Q: The target is the cytotoxic translational repressor of a toxin-antitoxin stability system from Nostocales.

Target sequence: MSYQVQVLSTAVQQIERLNSQVQQQVMKKLEDLASNPIPEGARNLAVGENLYLVVINEYRIVYHIQEQDLLITVTKVAHSQDY

Starting binder sequence: LKQLKEDLENLIDLLRNGFYDNPSESASNFARKGAERALRYLKRLIKEAKDEKVKKELKEIYEEYKKKFEKLLKKLERDTEAYKRSGGKAIFNN

Predicted starting complex, target first:
């Protein structure tokens, strides 16, 4: 079962500021989330509901899962040091 | 406690920007419920904290983010009202 992944405009801008190699890694990770929304290593943010964080290299992807709608919303992509 | 504040900032980002659609009552309700849940979670952490120094820090975080949530919710409410008055033609850039 596959999730639809939408990326908020602010997160799109964050991705666009990355070099092309990192952009490809992020896009690949987002494709993987569509098939496996809570991969090993994903952290649930207890302050929220269905809000998760995954790490790729030195970057963090923050996203929300709406299981009823099969929708993942990516809210932030940021370098771990800026985080 | 640093992680907690970072998680709260990520939640605020979701609540502020979680919908690409125009402002709506549904978006405001989602944000309100999310903020209420987060504040309830913080109150529980304060109640369960055993260290008085930690408890004080949690209370400070609670007050800081209660104000941030109130500001966010007021902005979303104002944007929804402006959109309704414009007949759905207002553009929001924040």
């Amino acid at each position: 079962m596959s999730y639809q992944v939408q990326v908020l405009s602010t997160a799109v801008q964050q991705i666009e500021r990355l070099n092309s190699q990192v952009q490809q890694q992020v896009m690949k990770k987002l494709e993987d989330l569509a098939s496996n929304p809570i991969p090993e290593g994903a952290r649930n943010l207890a302050v929220g509901e269905n809000l998760y964080l995954v790490v790729i290299n030195e970057y963090r992807i923050v996203y929300h899962i709406q299981e009823q709608d099969l929708l993942i919303t990516v809210t932030k992509v940021a370098h771990s040091q800026d985080y | 406690l640093k992680q907690l504040k970072e998680d709260l900032e990520n939640l605020i980002d979701l609540l502020r920007n979680g919908f690409y659609d125009n402002p709506s009552e549904s978006a405001s309700n989602f944000a309100r419920k999310g903020a209420e849940r987060a504040l309830r979670y913080l109150k529980r952490l304060i109640k369960e904290a055993k260290d008085e120094k930690v408890k004080k820090e949690l209370k400070e975080i609670y007050e800081e983010y209660k104000k941030k949530f109130e500001k966010l919710l007021k902005k979303l409410e104002r944007d929804t009202e402006a959109y309704k008055r414009s007949g759905g033609k207002a553009i929001f850039n924040n």

A: Every structure and every effect on binding described here comes from computation, not from experiment.

Q: What happens when the binder takes Y to L at position 20 and Y to P at position 41?

A: Predicted affinity is far lower, and the starting design remains the incumbent. Binder Y20 has no steady contact to lose, but Y41, in helix 2, rests against the target's loop residues A46 and V47. Proline removes that ring and tends to break helices, which may explain why no reliable complex emerges.

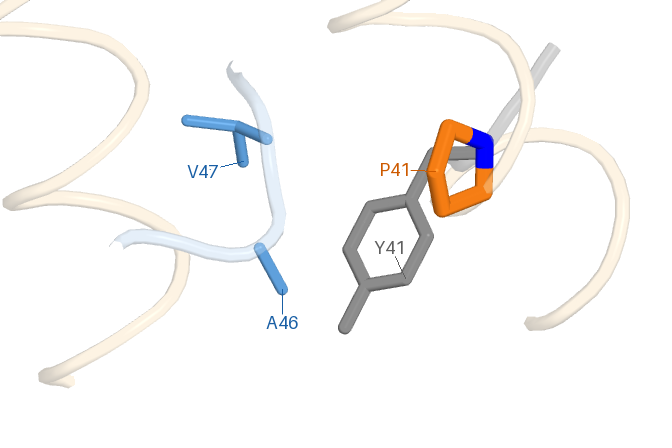
Y41P overlaid on the incumbent's pose near A46 and V47, with the old side chain gray, the new one orange and target residues blue. These views use one predicted model apiece and draw its polar contacts as dashes; a bond that most other predictions lack is treated as absent in the text.

Q: What about D to F at position 7 with N to Y at position 10?

A: Predicted affinity falls sharply, with no dependable pose. In the incumbent's helix 1, D7 forms a salt bridge with target R43, while N10 lies against target L45 and V62 and hydrogen-bonds to Y83. The aromatic replacements remove the charge and probably crowd this surface.

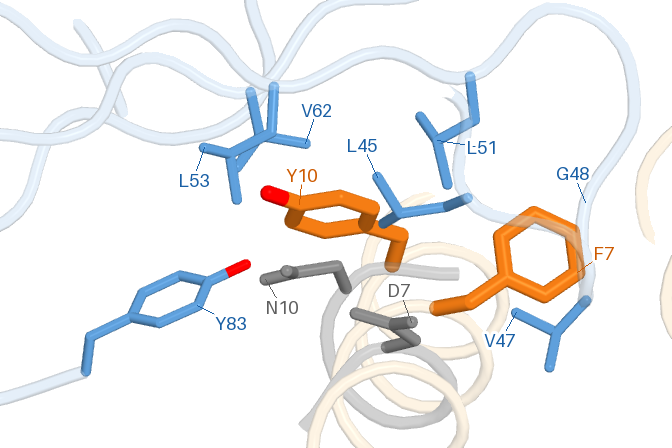
D7F and N10Y overlaid on the incumbent's pose near target L45, V47, V62 and Y83.

Q: And R to Y at position 37 with A to W at position 38?

A: This variant has much lower predicted affinity and cannot be placed with confidence. Binder R37 hydrogen-bonds to the target backbone at A46, V47 and G48, a pattern tyrosine is unlikely to reproduce. Neighboring A38 only grazes target V47, and tryptophan may not fit there.

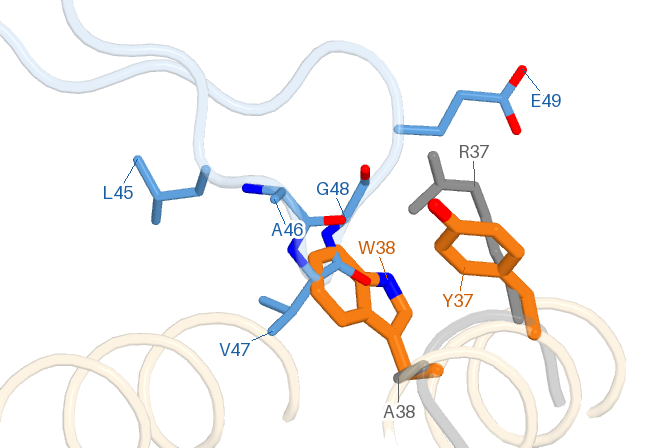
R37Y and A38W overlaid on the incumbent's pose beside target residues L45 to E49.

Q: Suppose the edits are R to T at position 37 and A to E at position 38.

A: Again predicted affinity is far lower, and the pose is uncertain. Threonine is probably too short to reach the backbone that arginine holds. The pair also trades positive charge for negative near the target's E49, which could add repulsion.

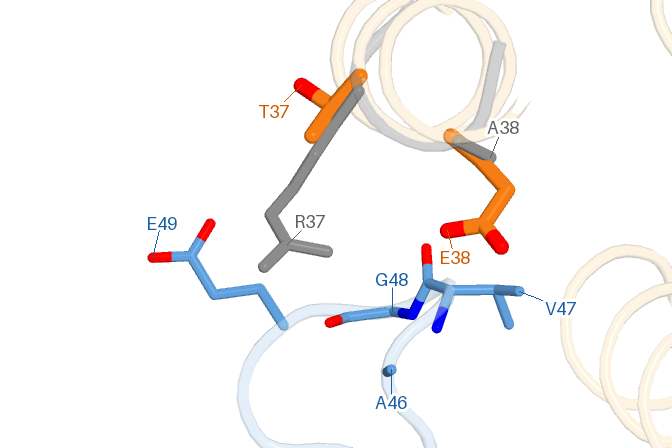
R37T and A38E overlaid on the incumbent's pose beside target residues A46 to E49.

Q: How does E to T at position 6 fare with L to K at position 8?

A: Predicted affinity drops steeply, and no convincing complex forms. In the incumbent, E6 leans on target Y83 and L8 on target V47. Lysine puts a charge where two hydrophobic side chains meet, a plausible cause, although the edits are not separated.

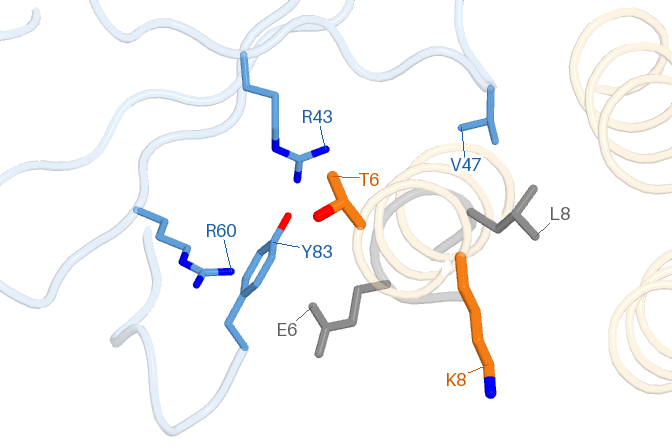
E6T and L8K overlaid on the incumbent's pose near target R43, V47 and Y83.

Q: What comes of E to K at position 36 and I to T at position 91?

A: Predicted affinity is about the same, so the incumbent stays. Neither position, one in helix 2 and one in a loop, touches the target consistently before or after. That is probably why even a charge reversal matters so little.

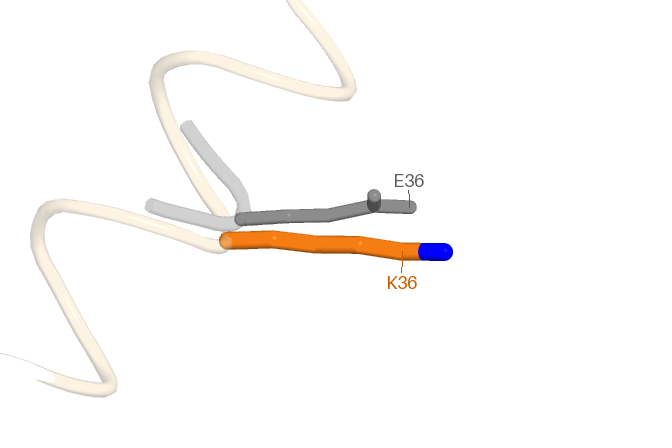
E36K, with no target residue near enough to be drawn.

Q: How about Y to R at position 20 and N to Q at position 29?

A: There is little change in predicted affinity, and neither edit is kept. Binder R20 gains contact with the target's L8 and S9, while position 29 stays out of the interface. Meanwhile binder D7 slips off target V47, and binder F30 off target H64, so gains and losses may cancel.

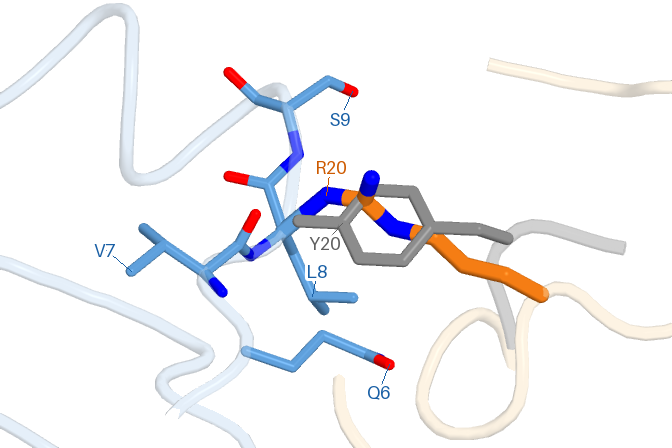
Y20R near target Q6, L8 and S9.

Q: What follows from Q to E at position 3 and D to E at position 7?

A: Predicted affinity is much higher, and this variant becomes the incumbent. Binder Q3 merely touches target R43, whereas the negatively charged E3 forms a salt bridge with it. Position 7 gives up its own bridge, but the longer E7 hydrogen-bonds to the target's A46 backbone and still covers L45 and V47.

Farther along helix 1, N17 gains a hydrogen bond to target T10 and D21 meets target L8, though L14 leaves target L51. The edits seem to share out the polar work well, but neither can take the credit alone.

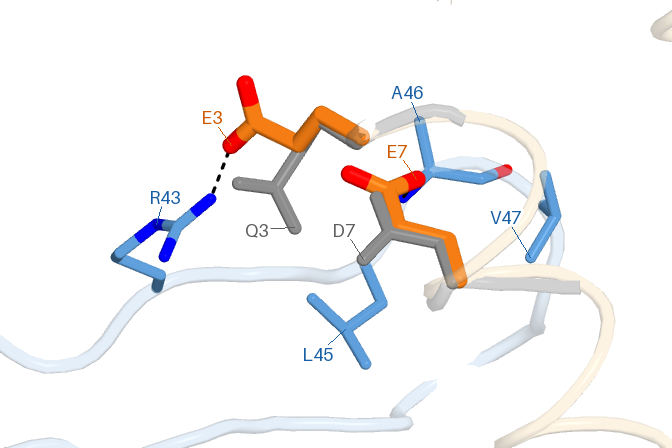
Q3E and D7E near target R43, L45, A46 and V47.

Q: What about D to Q at position 13 with Y to K at position 41?

A: The result is far lower predicted affinity, without a trustworthy pose. Binder D13 sits just within reach of target K76, so glutamine may forfeit some electrostatic attraction. At position 41, flexible lysine is probably a poor substitute for a ring lying on the target's A46 and V47.

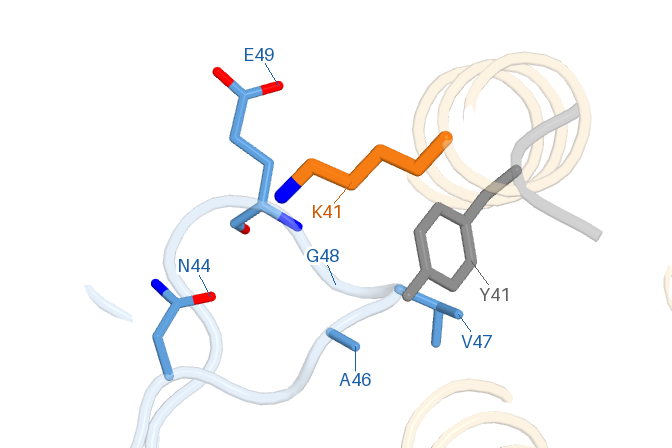
Y41K near target A46, V47 and G48.

Q: And L to A at position 4 with E to M at position 7?

A: Predicted affinity is much lower, and the binder finds no settled placement. Methionine's side chain cannot replace the hydrogen bond from binder E7 to the target's A46 backbone. Binder L4 only brushes target V47, but shrinking it might also loosen the binder's own packing.

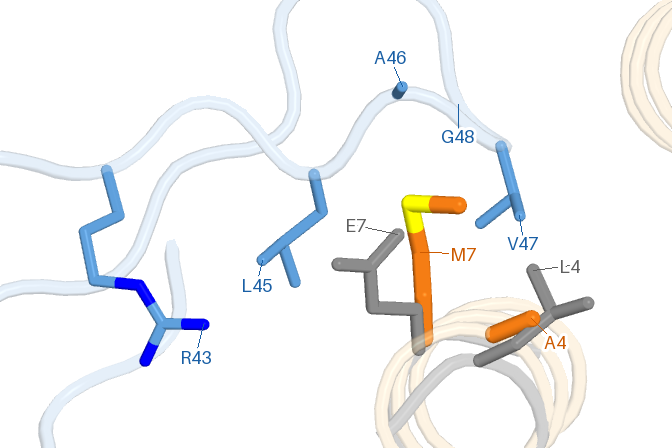
L4A and E7M overlaid on the incumbent's pose near target R43, A46 and V47.

Q: How do E to D at position 3 and A to I at position 38 turn out?

A: They leave predicted affinity far lower and the pose unresolved. Aspartate keeps the charge of binder E3 but may fall short of target R43. Branched isoleucine may also need more room than alanine has beside target V47.

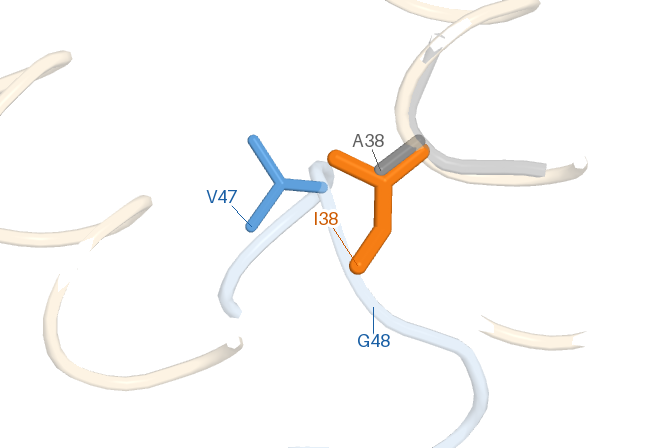
A38I overlaid on the incumbent's pose near target V47 and G48.

Q: What if the edits are E to R at position 3 and A to R at position 38?

A: Predicted affinity plunges, again with no reliable complex. A positive residue now replaces the salt-bridge partner of target R43. The losses with tryptophan, glutamate, isoleucine and arginine at binder position 38 also suggest a tight space, though each comes with another edit.

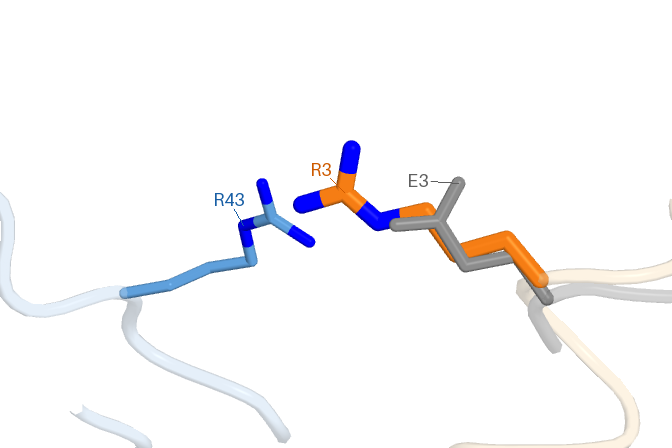
E3R near target R43.

Q: What is the effect of E to A at position 7 and F to Y at position 30?

A: Predicted affinity is far lower. Binder A7 still touches target L45 and V47 but loses the hydrogen bond to the A46 backbone. Binder Y30 hydrogen-bonds to target H64, where phenylalanine simply packs. Binder Y41 picks up a bond to the A46 backbone, while R37 loses touch with target E49. New hydrogen bonds thus guarantee nothing, and losing the acid at position 7 may outweigh them.

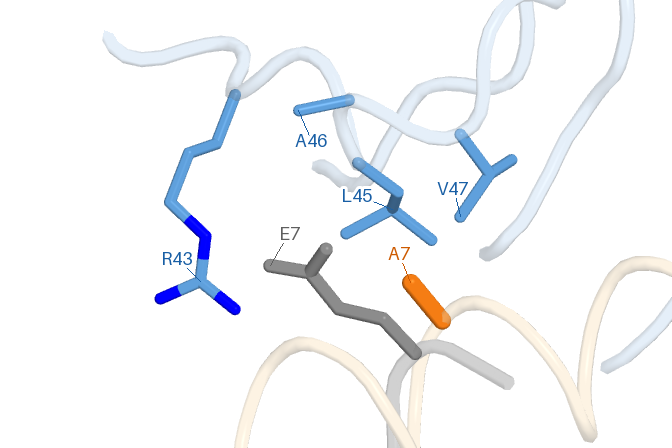
E7A near target R43, L45, A46 and V47.

Q: How about E to S at position 6 and G to K at position 18?

A: Predicted affinity is higher, making this the new incumbent. Position 6 only skims target Y83 with either side chain. Binder G18 hardly reaches target L8, whereas K18 extends to hydrogen-bond with Q66 on a target strand. Lysine also suits a helix better than glycine does, so it is the likelier contributor, though it is not tested alone.

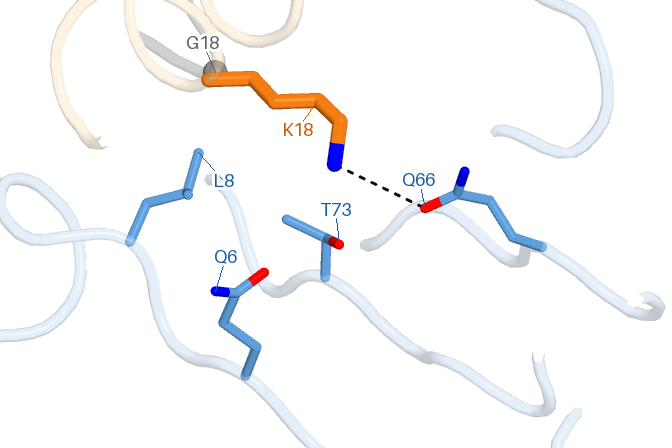
G18K near target L8, Q66 and T73.

Q: What happens with D to N at position 21 and Y to V at position 41?

A: A large fall in predicted affinity follows. In the incumbent, D21 hydrogen-bonds to both the side chain and backbone of target S9. Neutral N21 loses those bonds and keeps only its contact with target L8. Binder V41 scarcely reaches the target's A46 and V47. Both patches appear weakened, despite a new bond from binder K18 to target T73.

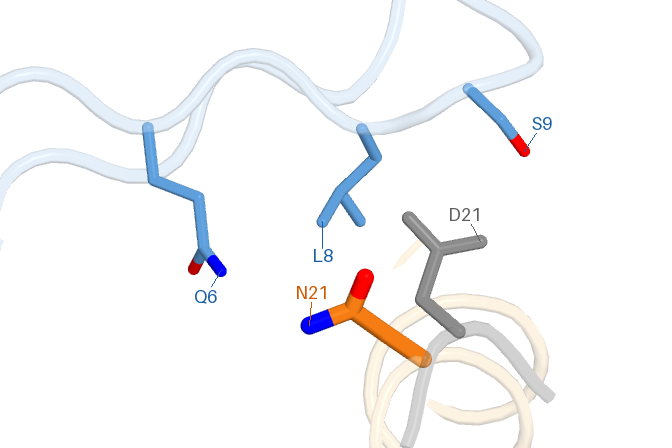
D21N near target Q6, L8 and S9.

Q: And E to L at position 7 with L to F at position 11?

A: Predicted affinity is much lower, with no credible pose. Leucine at position 7 cannot supply glutamate's hydrogen bond to the target backbone. Binder L11 nestles against target V47 and L51, where a rigid phenyl ring may be too bulky.

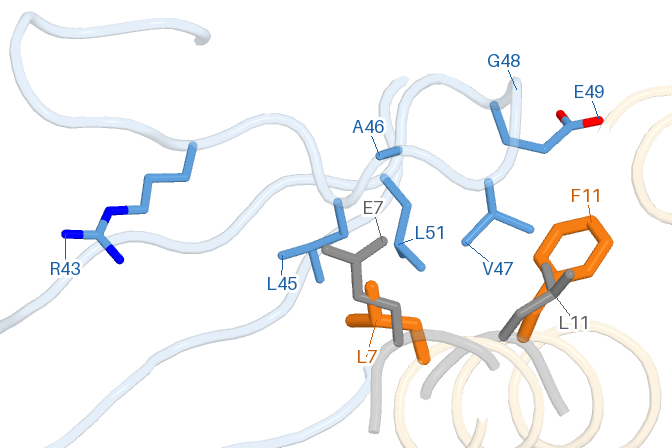
E7L and L11F near target A46, V47 and L51.

Q: What comes of E to R at position 3 with F to P at position 30?

A: This pair gives far lower predicted affinity. Binder R3 sits against target R43, so a salt bridge becomes a likely repulsion. Binder P30 loses phenylalanine's contact with target H64 and may distort helix 2. Binder K18 now hydrogen-bonds to H64, apparently without making up the difference.

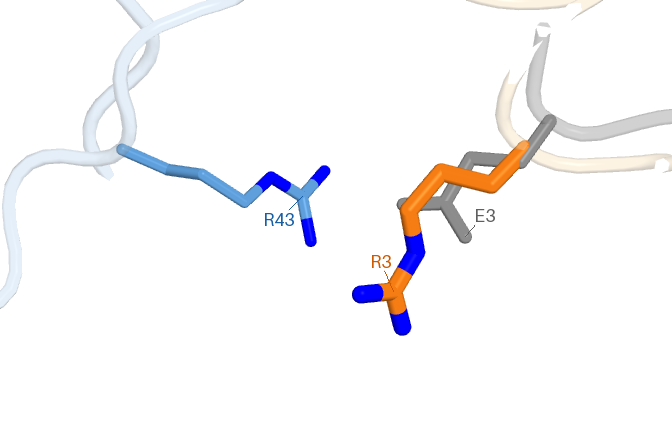
E3R beside target R43.

Q: What about L to V at position 14 and F to V at position 30?

A: Predicted affinity ends up far lower. Both original side chains rest on target H64, and neither valine does. Binder V14 keeps target T75 and gains L51, while V30 has no steady partner. Contacts shift along helix 1 too, with N10 leaving target V62 and N17 trading its bond to target T10 for one to the T75 backbone. Uncovering H64 is a plausible cost.

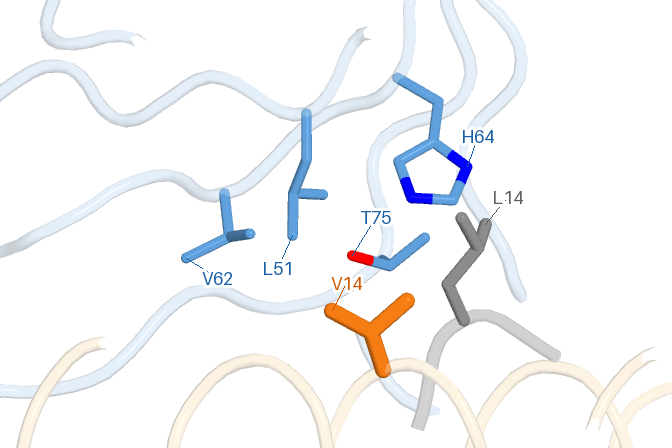
L14V near target L51, V62, H64 and T75.

Q: How do L to N at position 1 and E to D at position 7 fare?

A: Predicted affinity is higher, and the variant takes over as incumbent. Position 1 makes no lasting target contact either way. Binder D7 gives up the bond to the target's A46 backbone but regains its salt bridge to R43, keeping L45 and V47 covered. With binder E3 also present, R43 now has an acid from each position. That may explain the gain, and it hints that Q3E drives the earlier one, although an indirect effect of L1N remains possible.

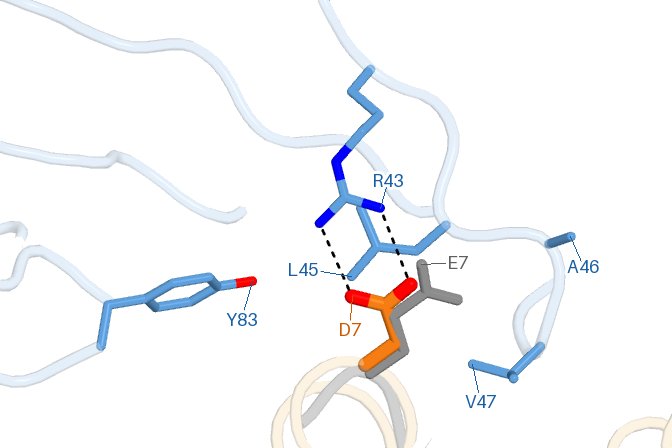
E7D near target R43, L45, A46 and V47.

Q: Which design is best overall?

A: This last variant, with far higher predicted affinity than the start and a confidently modelled interface. It carries L1N, Q3E, E6S and G18K, with position 7 back to aspartate.

Final sequence: NKELKSDLENLIDLLRNKFYDNPSESASNFARKGAERALRYLKRLIKEAKDEKVKKELKEIYEEYKKKFEKLLKKLERDTEAYKRSGGKAIFNN

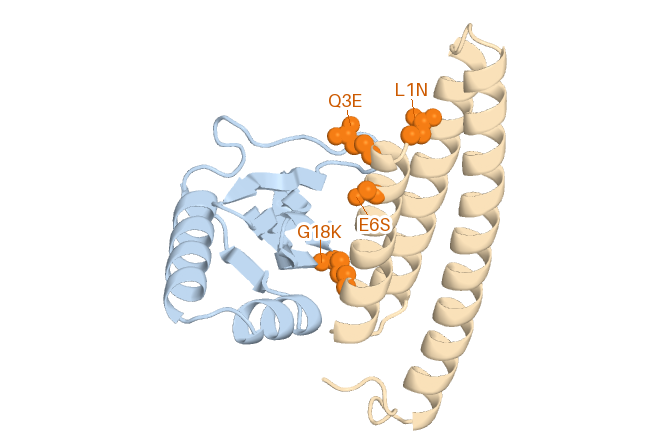
The final complex, with the target pale blue, the binder pale orange and side chains that differ from the start as orange spheres.

Q: What does this target want from a binder?

A: The predictions favor acids at binder positions 3 and 7, ideally E3 and D7, facing target R43. They favor hydrophobic L8 and L11 against target V47, and L14 and F30 over target H64. From helix 2, R37 bonds to the target's loop backbone and Y41 covers A46 and V47, with a small residue at position 38. Polar contacts complete the interface: binder N10 and D13 with target K76, N17 with T10, K18 with Q66, and D21 with S9.

The predictions disfavor positive charge at position 3, nonpolar residues at position 7, extra bulk at 10, 11 or 38, smaller side chains at 14, 30, 37 or 41, and proline in helix 2. Because the edits come in pairs, each single-position preference remains an inference.